# Mutational analysis of a nanobody designed against a Penicillium SnoaL-like protein

The surface covered by the nanobody lies largely near the C-terminal end of its target, a SnoaL-like domain-containing protein from Penicillium. It combines aromatic and aliphatic side chains, a pair of acidic residues and a glycine-rich loop that runs into lysines. All structures and effects on binding described here were computed rather than measured, and they may be mistaken.

Target sequence: MADAAMAAYDRTMALPAVLTPALDTREAIADALHRFMLGMDTNDAELFDSAFTEDVKWDLFGRQMNSLKEVHTECFDKTIIHLDTTHYVTSVRINVAESGTEASLSCLYNAKHYRLGTGIDPKAPWFWTGGTYYLDIVKVESEGLWKIKFYKMRKMWIEGDFEVMGHGPKKD

Starting nanobody: DVQLQASGGGSVQAGGSLRLSCVASQNVSSFVLVGWYRQVPGSQRERVALILYDLIELAGSVEGRFTISRDNAKNSIYLQMNNLKPEDSAVYYCRAYSGESYWGQGTQVTVSS

Predicted starting complex, target first:
Amino acid sequence: MADAAMAAYDRTMALPAVLTPALDTREAIADALHRFMLGMDTNDAELFDSAFTEDVKWDLFGRQMNSLKEVHTECFDKTIIHLDTTHYVTSVRINVAESGTEASLSCLYNAKHYRLGTGIDPKAPWFWTGGTYYLDIVKVESEGLWKIKFYKMRKMWIEGDFEVMGHGPKKD
Amino acid sequence: DVQLQASGGGSVQAGGSLRLSCVASQNVSSFVLVGWYRQVPGSQRERVALILYDLIELAGSVEGRFTISRDNAKNSIYLQMNNLKPEDSAVYYCRAYSGESYWGQGTQVTVSS
Repeated sequence: MADAAMAAYDRTMALPAVLTPALDTREAIADALHRFMLGMDTNDAELFDSAFTEDVKWDLFGRQMNSLKEVHTECFDKTIIHLDTTHYVTSVRINVAESGTEASLSCLYNAKHYRLGTGIDPKAPWFWTGGTYYLDIVKVESEGLWKIKFYKMRKMWIEGDFEVMGHGPKKD
Repeated sequence: DVQLQASGGGSVQAGGSLRLSCVASQNVSSFVLVGWYRQVPGSQRERVALILYDLIELAGSVEGRFTISRDNAKNSIYLQMNNLKPEDSAVYYCRAYSGESYWGQGTQVTVSS
């Protein structure tokens, strides 16, 4: 990420992964999803990573990643940080297992994407998609957080320009 | 560093078929976006067919005639061009994106009436 783009974020205003006072169980489970979304949309690597177990599995249209390291390298570093995005999640439903330490979450999402630095230009190309997320989430007692161990996305619709998703830093 | 080698161009009469290939020097399975573009002299390079993850987008002018595919085992991206028309004549470039864009050197397609 270029220094100018990094200067657009004031990290002193970001909220930490562990919120105070402690969240109720269902709020804490939902917060794993919120850390995921805000980590992406604010280009906050620490917050993004806090949402996942080290051995998280992602299922994106049959493209599978099987660790946080792989997810961070292949998605966060290569794609997410090159975009201006907002991800909106709604219709959140949470089921907590009898153990009290495991949960499942489903929701609707939609996400609008622009090339980094162009999101305020009303003529800039965009890519927009919506669908459903499914998450398996576990309580990580040593960190005081619930974390996503499995994430599956099902796209229901897409609009816009595929080129937006393949835009890295401009050269020439 | 990823290098792409495009091939399969040539001359063909209208109505004919060609298959373009693009071989990557590294695994194609990690690319977020792959595709084919084309350019005639004096014009901007235009997209022809893209794969974004497993979603396919075709330019309207080639829908029903062209198909794009990826073969991860062969590190290759293909463009099958059927029912070719003179307006399809161009240099065709393959592209792969994974954090950066990589381009093939181009392969000429010439369609005669």

Residues are numbered sequentially along each chain, not by an antibody scheme. In the starting model, the nanobody's CDR2 lay against the target's Phe61, Arg63, Phe127, Lys155, Ile158, Phe162 and Met165. Its framework residues Tyr37 and Arg47 met target Glu163 and Asp161, while CDR3 followed the target loop from Gly166 to Gly168. Every mutation was made in the nanobody, and each variant was compared with the incumbent, the best design up to that point.

## 1. Ser101Glu

Ser101Glu, in CDR3, was predicted to be beneficial and was carried forward. Serine had grazed target Gly166, whereas glutamate lightly touched Pro169, Lys170 and Lys171. The neighbouring Glu100 gained a salt bridge with target Lys171, and the binder's Val32 reached target Thr79. The benefit may have come from these indirect adjustments, since Glu101 itself made little contact.

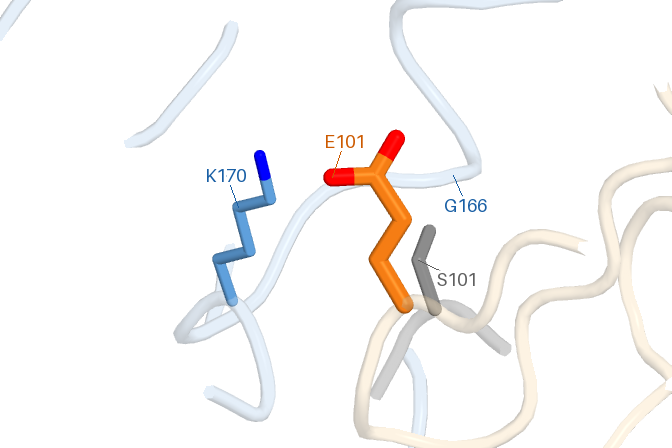
Ser101Glu near target Gly166 and Lys170, with the old side chain in gray, the new one in orange and target residues in blue. Throughout, dashed lines are the polar contacts of just the one model drawn; the text goes by what most predictions agree on, which may be fewer bonds.

## 2. Leu33Tyr

In CDR1, Leu33Tyr was predicted to diminish binding sharply. Both side chains rested on target Gly166, but with tyrosine the binder's Arg95 and Tyr97 lost their hydrogen bonds to the backbone of target Gly166 and His167. The larger ring probably pushed this loop away from CDR3.

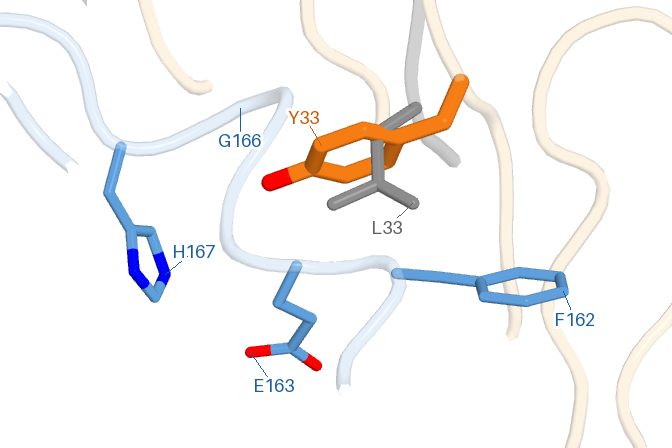
Leu33Tyr with target Phe162, Glu163, Gly166 and His167.

## 3. Phe31Met/Glu101Val

The pair Phe31Met/Glu101Val was predicted to be neutral, so the incumbent stayed. CDR1 position 31 had no consistent target contact with either side chain. Val101 skimmed the target's glycine-rich loop and Lys171, while the binder's Leu33 gained target Phe162 and Tyr97 lost its hydrogen bond to target His167. Unless the mutations offset each other, position 101 did not strictly need a negative charge.

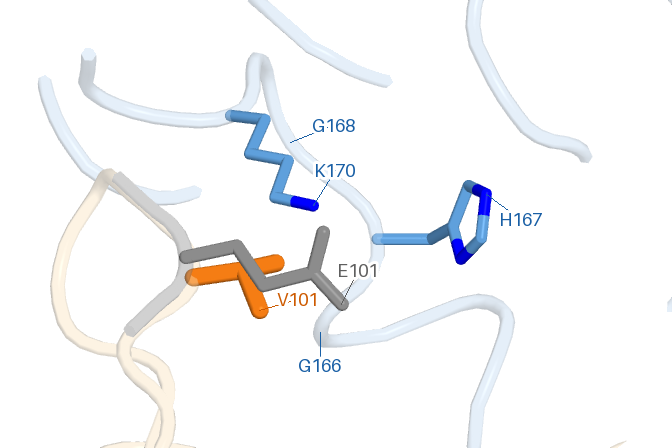
Glu101Val beside target Gly166, His167, Gly168 and Lys170.

## 4. Asp54Trp

Asp54Trp was predicted to be strongly deleterious. The CDR2 aspartate had lain against target Phe61, but with tryptophan the complex could not be modelled reliably. Although an aromatic partner might seem to suit Phe61, the loop may have depended on a small, polar residue here.

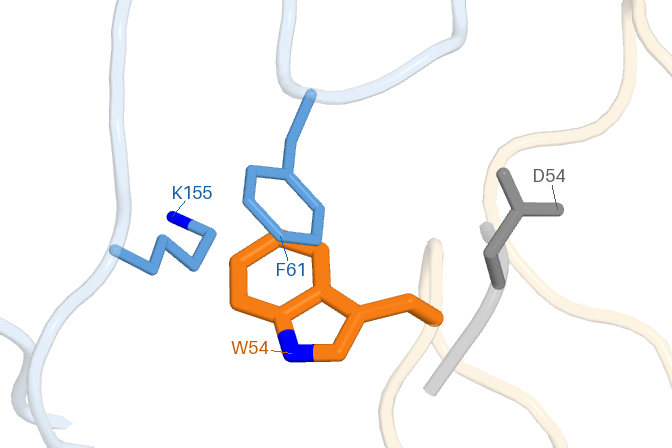
Asp54Trp with target Phe61 and Lys155.

## 5. Leu52Phe/Leu55Ile

Together, the CDR2 mutations Leu52Phe/Leu55Ile were predicted to diminish binding greatly. Leu52 had contacted target Phe127, Phe162 and Met165, and Leu55 had contacted Phe61, Lys155, Ile158 and Phe162. The variant gave no dependable binding arrangement. Both replacements were hydrophobic, suggesting a problem of shape, although this variant could not separate their effects.

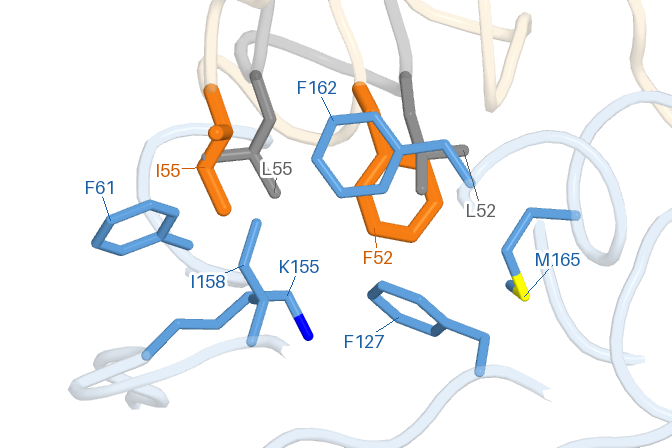
Leu52Phe/Leu55Ile among target Phe61, Phe127, Lys155, Ile158, Phe162 and Met165.

## 6. Asp54Met

Asp54Met was also predicted to be highly deleterious. Methionine retained the contact with target Phe61, but the interface shifted elsewhere. The binder's Val32 moved from target Thr79 to Met165, and Leu33 and Arg95 both lost target Gly166. As with tryptophan, a larger hydrophobic residue was unfavorable, perhaps because aspartate helped shape the CDR2 turn.

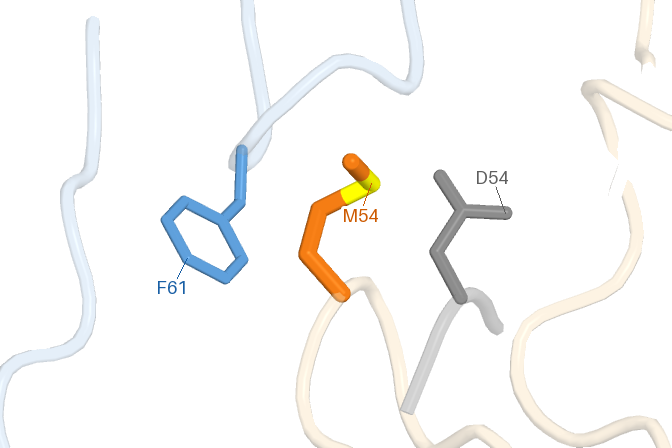
Asp54Met next to target Phe61.

## 7. Leu52Gln

Leu52Gln was predicted to diminish binding severely. Leucine had nestled against target Phe127, Phe162 and Met165, and without it the nanobody's placement became uncertain. A polar amide would find few hydrogen-bonding partners among these side chains, which plausibly explained the loss.

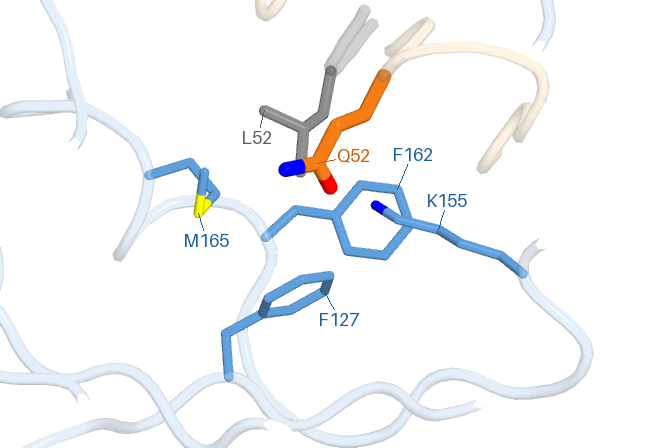
Leu52Gln with target Phe127, Lys155, Phe162 and Met165.

## 8. Tyr97Lys

In CDR3, Tyr97Lys was predicted to be very deleterious. Tyrosine had lain along target Gly166, His167 and Gly168 and hydrogen-bonded to the backbone of Lys78 and His167. The lysine variant yielded no trustworthy complex. Glycines leave the backbone exposed to a flat ring, a fit that a flexible, charged chain probably could not reproduce.

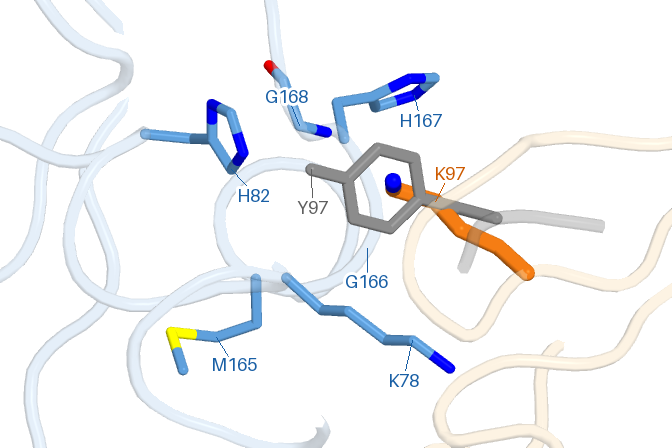
Tyr97Lys with target Lys78, His82 and Met165 through Gly168.

## 9. Tyr102Glu

Tyr102Glu was predicted to boost binding, and the variant became the incumbent. This CDR3 tyrosine had leaned on target Lys171, and glutamate kept that contact while adding a salt bridge. The binder's Glu100 gave up its own bridge to that lysine, Ser98 lost a hydrogen bond to target Lys78, and Leu33 gained target Glu163. Position 102 may have been the better place from which to pair with Lys171.

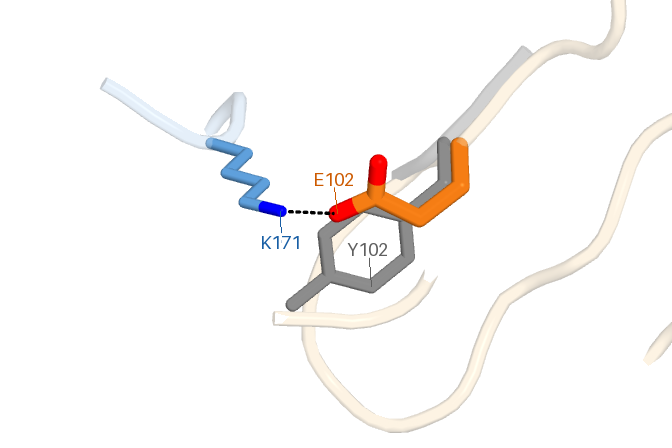
Tyr102Glu beside target Lys171.

## 10. Leu52Phe

On its own, Leu52Phe was predicted to be neutral and was not retained. Phenylalanine kept leucine's contacts with target Phe127, Phe162 and Met165 and extended to Phe61, so the site apparently had room for a ring. This implicated Leu55Ile, or the combination, in the outcome of variant 5, although the incumbent had since changed.

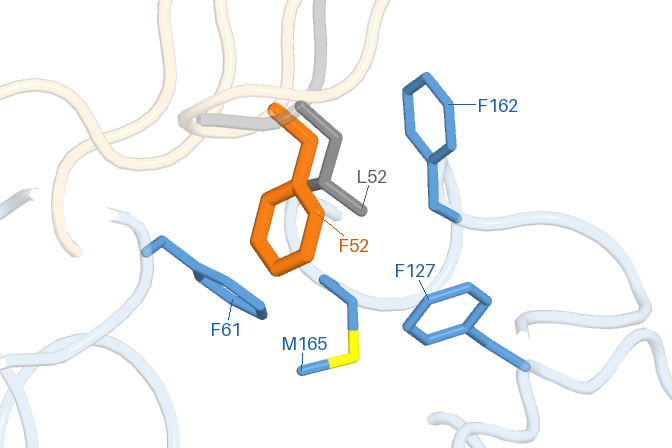
Leu52Phe among target Phe61, Phe127, Phe162 and Met165.

## 11. Tyr53His

The CDR2 mutation Tyr53His was predicted to diminish binding. Like tyrosine, histidine lay against target Arg63, and it even added a hydrogen bond. The contacts therefore did not explain the decline, though tyrosine's larger, electron-rich ring may be a better partner for arginine.

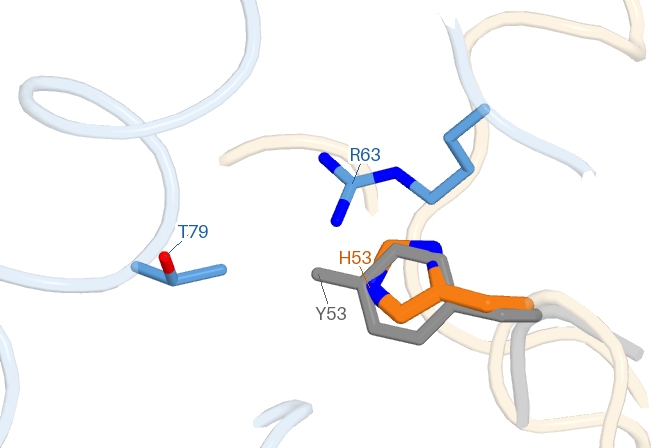
Tyr53His with target Arg63 and Thr79.

## 12. Val34Met/Leu55Met

Val34Met/Leu55Met was predicted to be beneficial, and both mutations were carried forward. CDR1 position 34 made no lasting target contact before or after. Met55 kept leucine's partners, target Lys155, Ile158 and Phe162, while the binder's Arg95 lost its salt bridge to target Glu163. A better fit by the flexible Met55 or altered internal packing by Met34 could have contributed, but neither was tested alone.

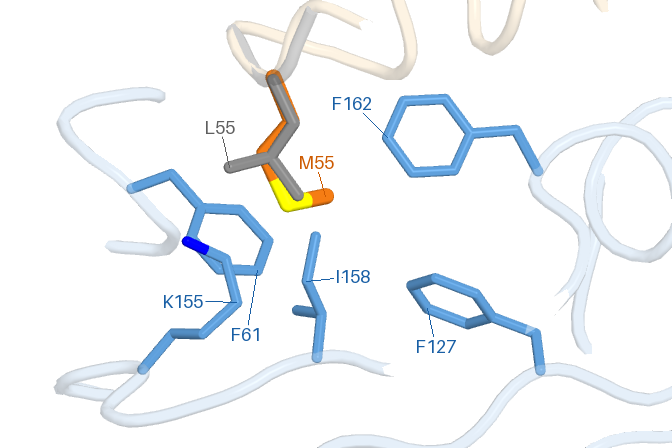
Leu55Met with target Phe61, Phe127, Lys155, Ile158 and Phe162.

## 13. Glu57Gln/Ser98Asp

Glu57Gln/Ser98Asp was predicted to leave binding essentially unchanged and was set aside. In CDR2, Gln57 preserved the contact with target Phe162 and added a hydrogen bond to the Gly160 backbone. In CDR3, Asp98 only brushed target Lys78, as serine had, and formed no salt bridge despite the opposite charges.

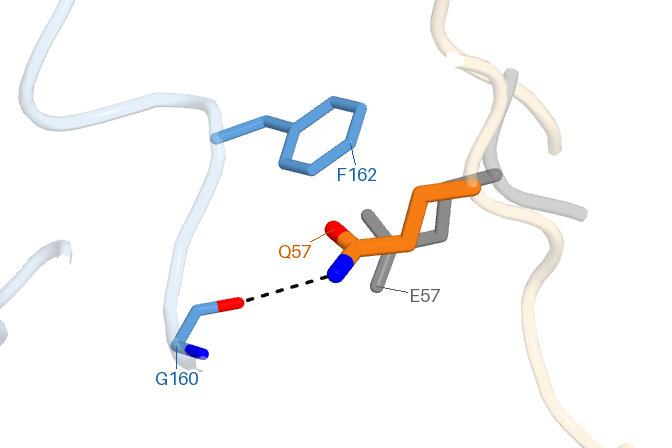
Glu57Gln near target Gly160 and Phe162.

## 14. Arg95Thr/Glu100Asp

The CDR3 pair Arg95Thr/Glu100Asp was predicted to be deleterious. Arginine's hydrogen bond to the backbone of target Gly166 gave way to one between threonine and target His167. Asp100 lost glutamate's faint contact with target Pro169 and Lys171, and the binder's Tyr97 lost target Gly168. The shorter side chains may have reseated the target loop, but their individual effects were unresolved.

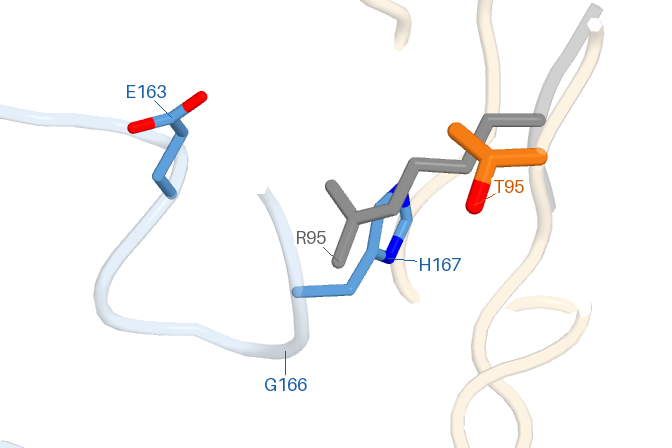
Arg95Thr with target Glu163, Gly166 and His167.

## 15. Leu52Ile

Leu52Ile was predicted to diminish binding substantially. Isoleucine retained target Phe162 and Met165 but no longer reached Phe127. The binder's Leu50 and Tyr53 also lost target Phe162 and Phe61, respectively. Since phenylalanine had been tolerated, branching next to the backbone probably both limited the side chain's reach and disturbed CDR2.

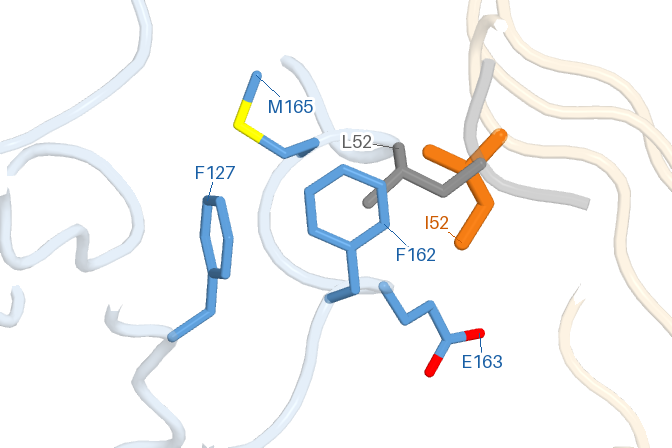
Leu52Ile with target Phe127, Phe162, Glu163 and Met165.

## 16. Ile56Tyr

For Ile56Tyr the predicted effect was neutral, and the incumbent was kept. Both side chains made only glancing contact with target Phe162, which suggested that this CDR2 position lay at the edge of the interface. The binder's Arg95 regained its salt bridge to target Glu163 without evident benefit.

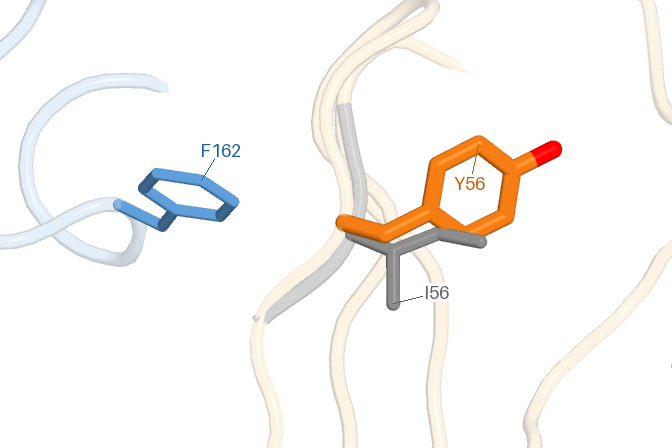
Ile56Tyr near target Phe162.

## 17. Leu52Trp/Met55Glu

Leu52Trp/Met55Glu was predicted to be strongly deleterious. Tryptophan added target Phe61 and Lys155 to leucine's partners, and Glu55 kept methionine's contacts while forming a salt bridge with target Lys155. However, the binder's Glu57 came close to the like-charged target Asp161. Crowding by tryptophan, burial of a carboxylate beside target Ile158 and Phe162, or this repulsion may have outweighed the new contacts.

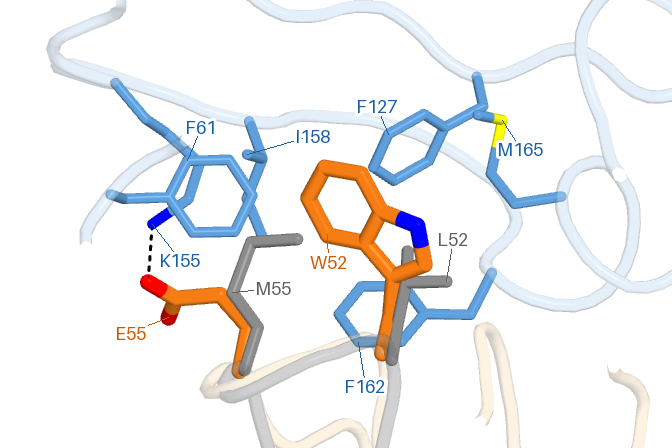
Leu52Trp/Met55Glu among target Phe61, Phe127, Lys155, Ile158, Phe162 and Met165.

## What the target favored

The best design was variant 12, which carried Val34Met/Leu55Met/Ser101Glu/Tyr102Glu. It was predicted to bind far better than the starting nanobody, and its interface was modelled with moderate confidence.

Final nanobody: DVQLQASGGGSVQAGGSLRLSCVASQNVSSFVLMGWYRQVPGSQRERVALILYDMIELAGSVEGRFTISRDNAKNSIYLQMNNLKPEDSAVYYCRAYSGEEEWGQGTQVTVSS

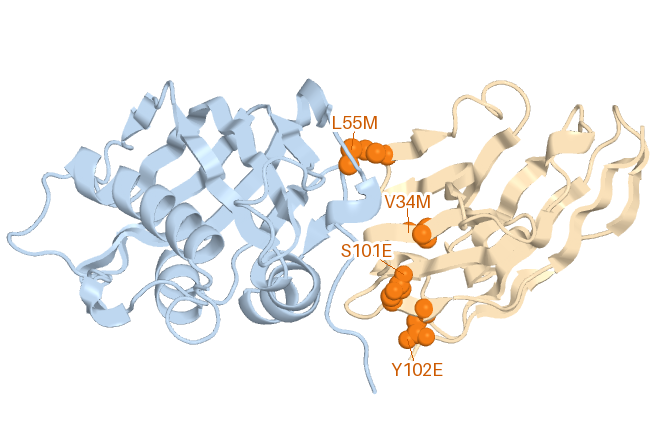
The final complex, with the target in pale blue, the nanobody in pale orange and side chains that differ from the start as orange spheres.

The predictions favored a closely fitted hydrophobic CDR2 over the target patch around Phe162. Binder position 52 needed a residue that reached target Phe127, for which leucine or phenylalanine served, and position 55 accommodated leucine or methionine. Tyr53 was preferred over histidine against target Arg63, and Asp54 over larger hydrophobic residues beside target Phe61.

Along the target's glycine-rich loop, the models favored the binder's flat Tyr97, the modestly sized Leu33 and, less certainly, Arg95. An acidic CDR3, particularly Glu102, appeared to suit target Lys171, although the final model paired that lysine with the binder's Asp1. Framework Tyr37 and Arg47 supplied polar partners for target Glu163 and Asp161 but were never varied.

The predictions argued against polar or β-branched residues at binder position 52, added bulk at 33 or 54, and lysine at 97. Isoleucine and glutamate at 55 were suspect, though each was tested only alongside a mutation at 52. Extra hydrogen bonds or salt bridges did not by themselves improve predicted binding, and preserving the fit of CDR2 and Tyr97 appeared to matter more.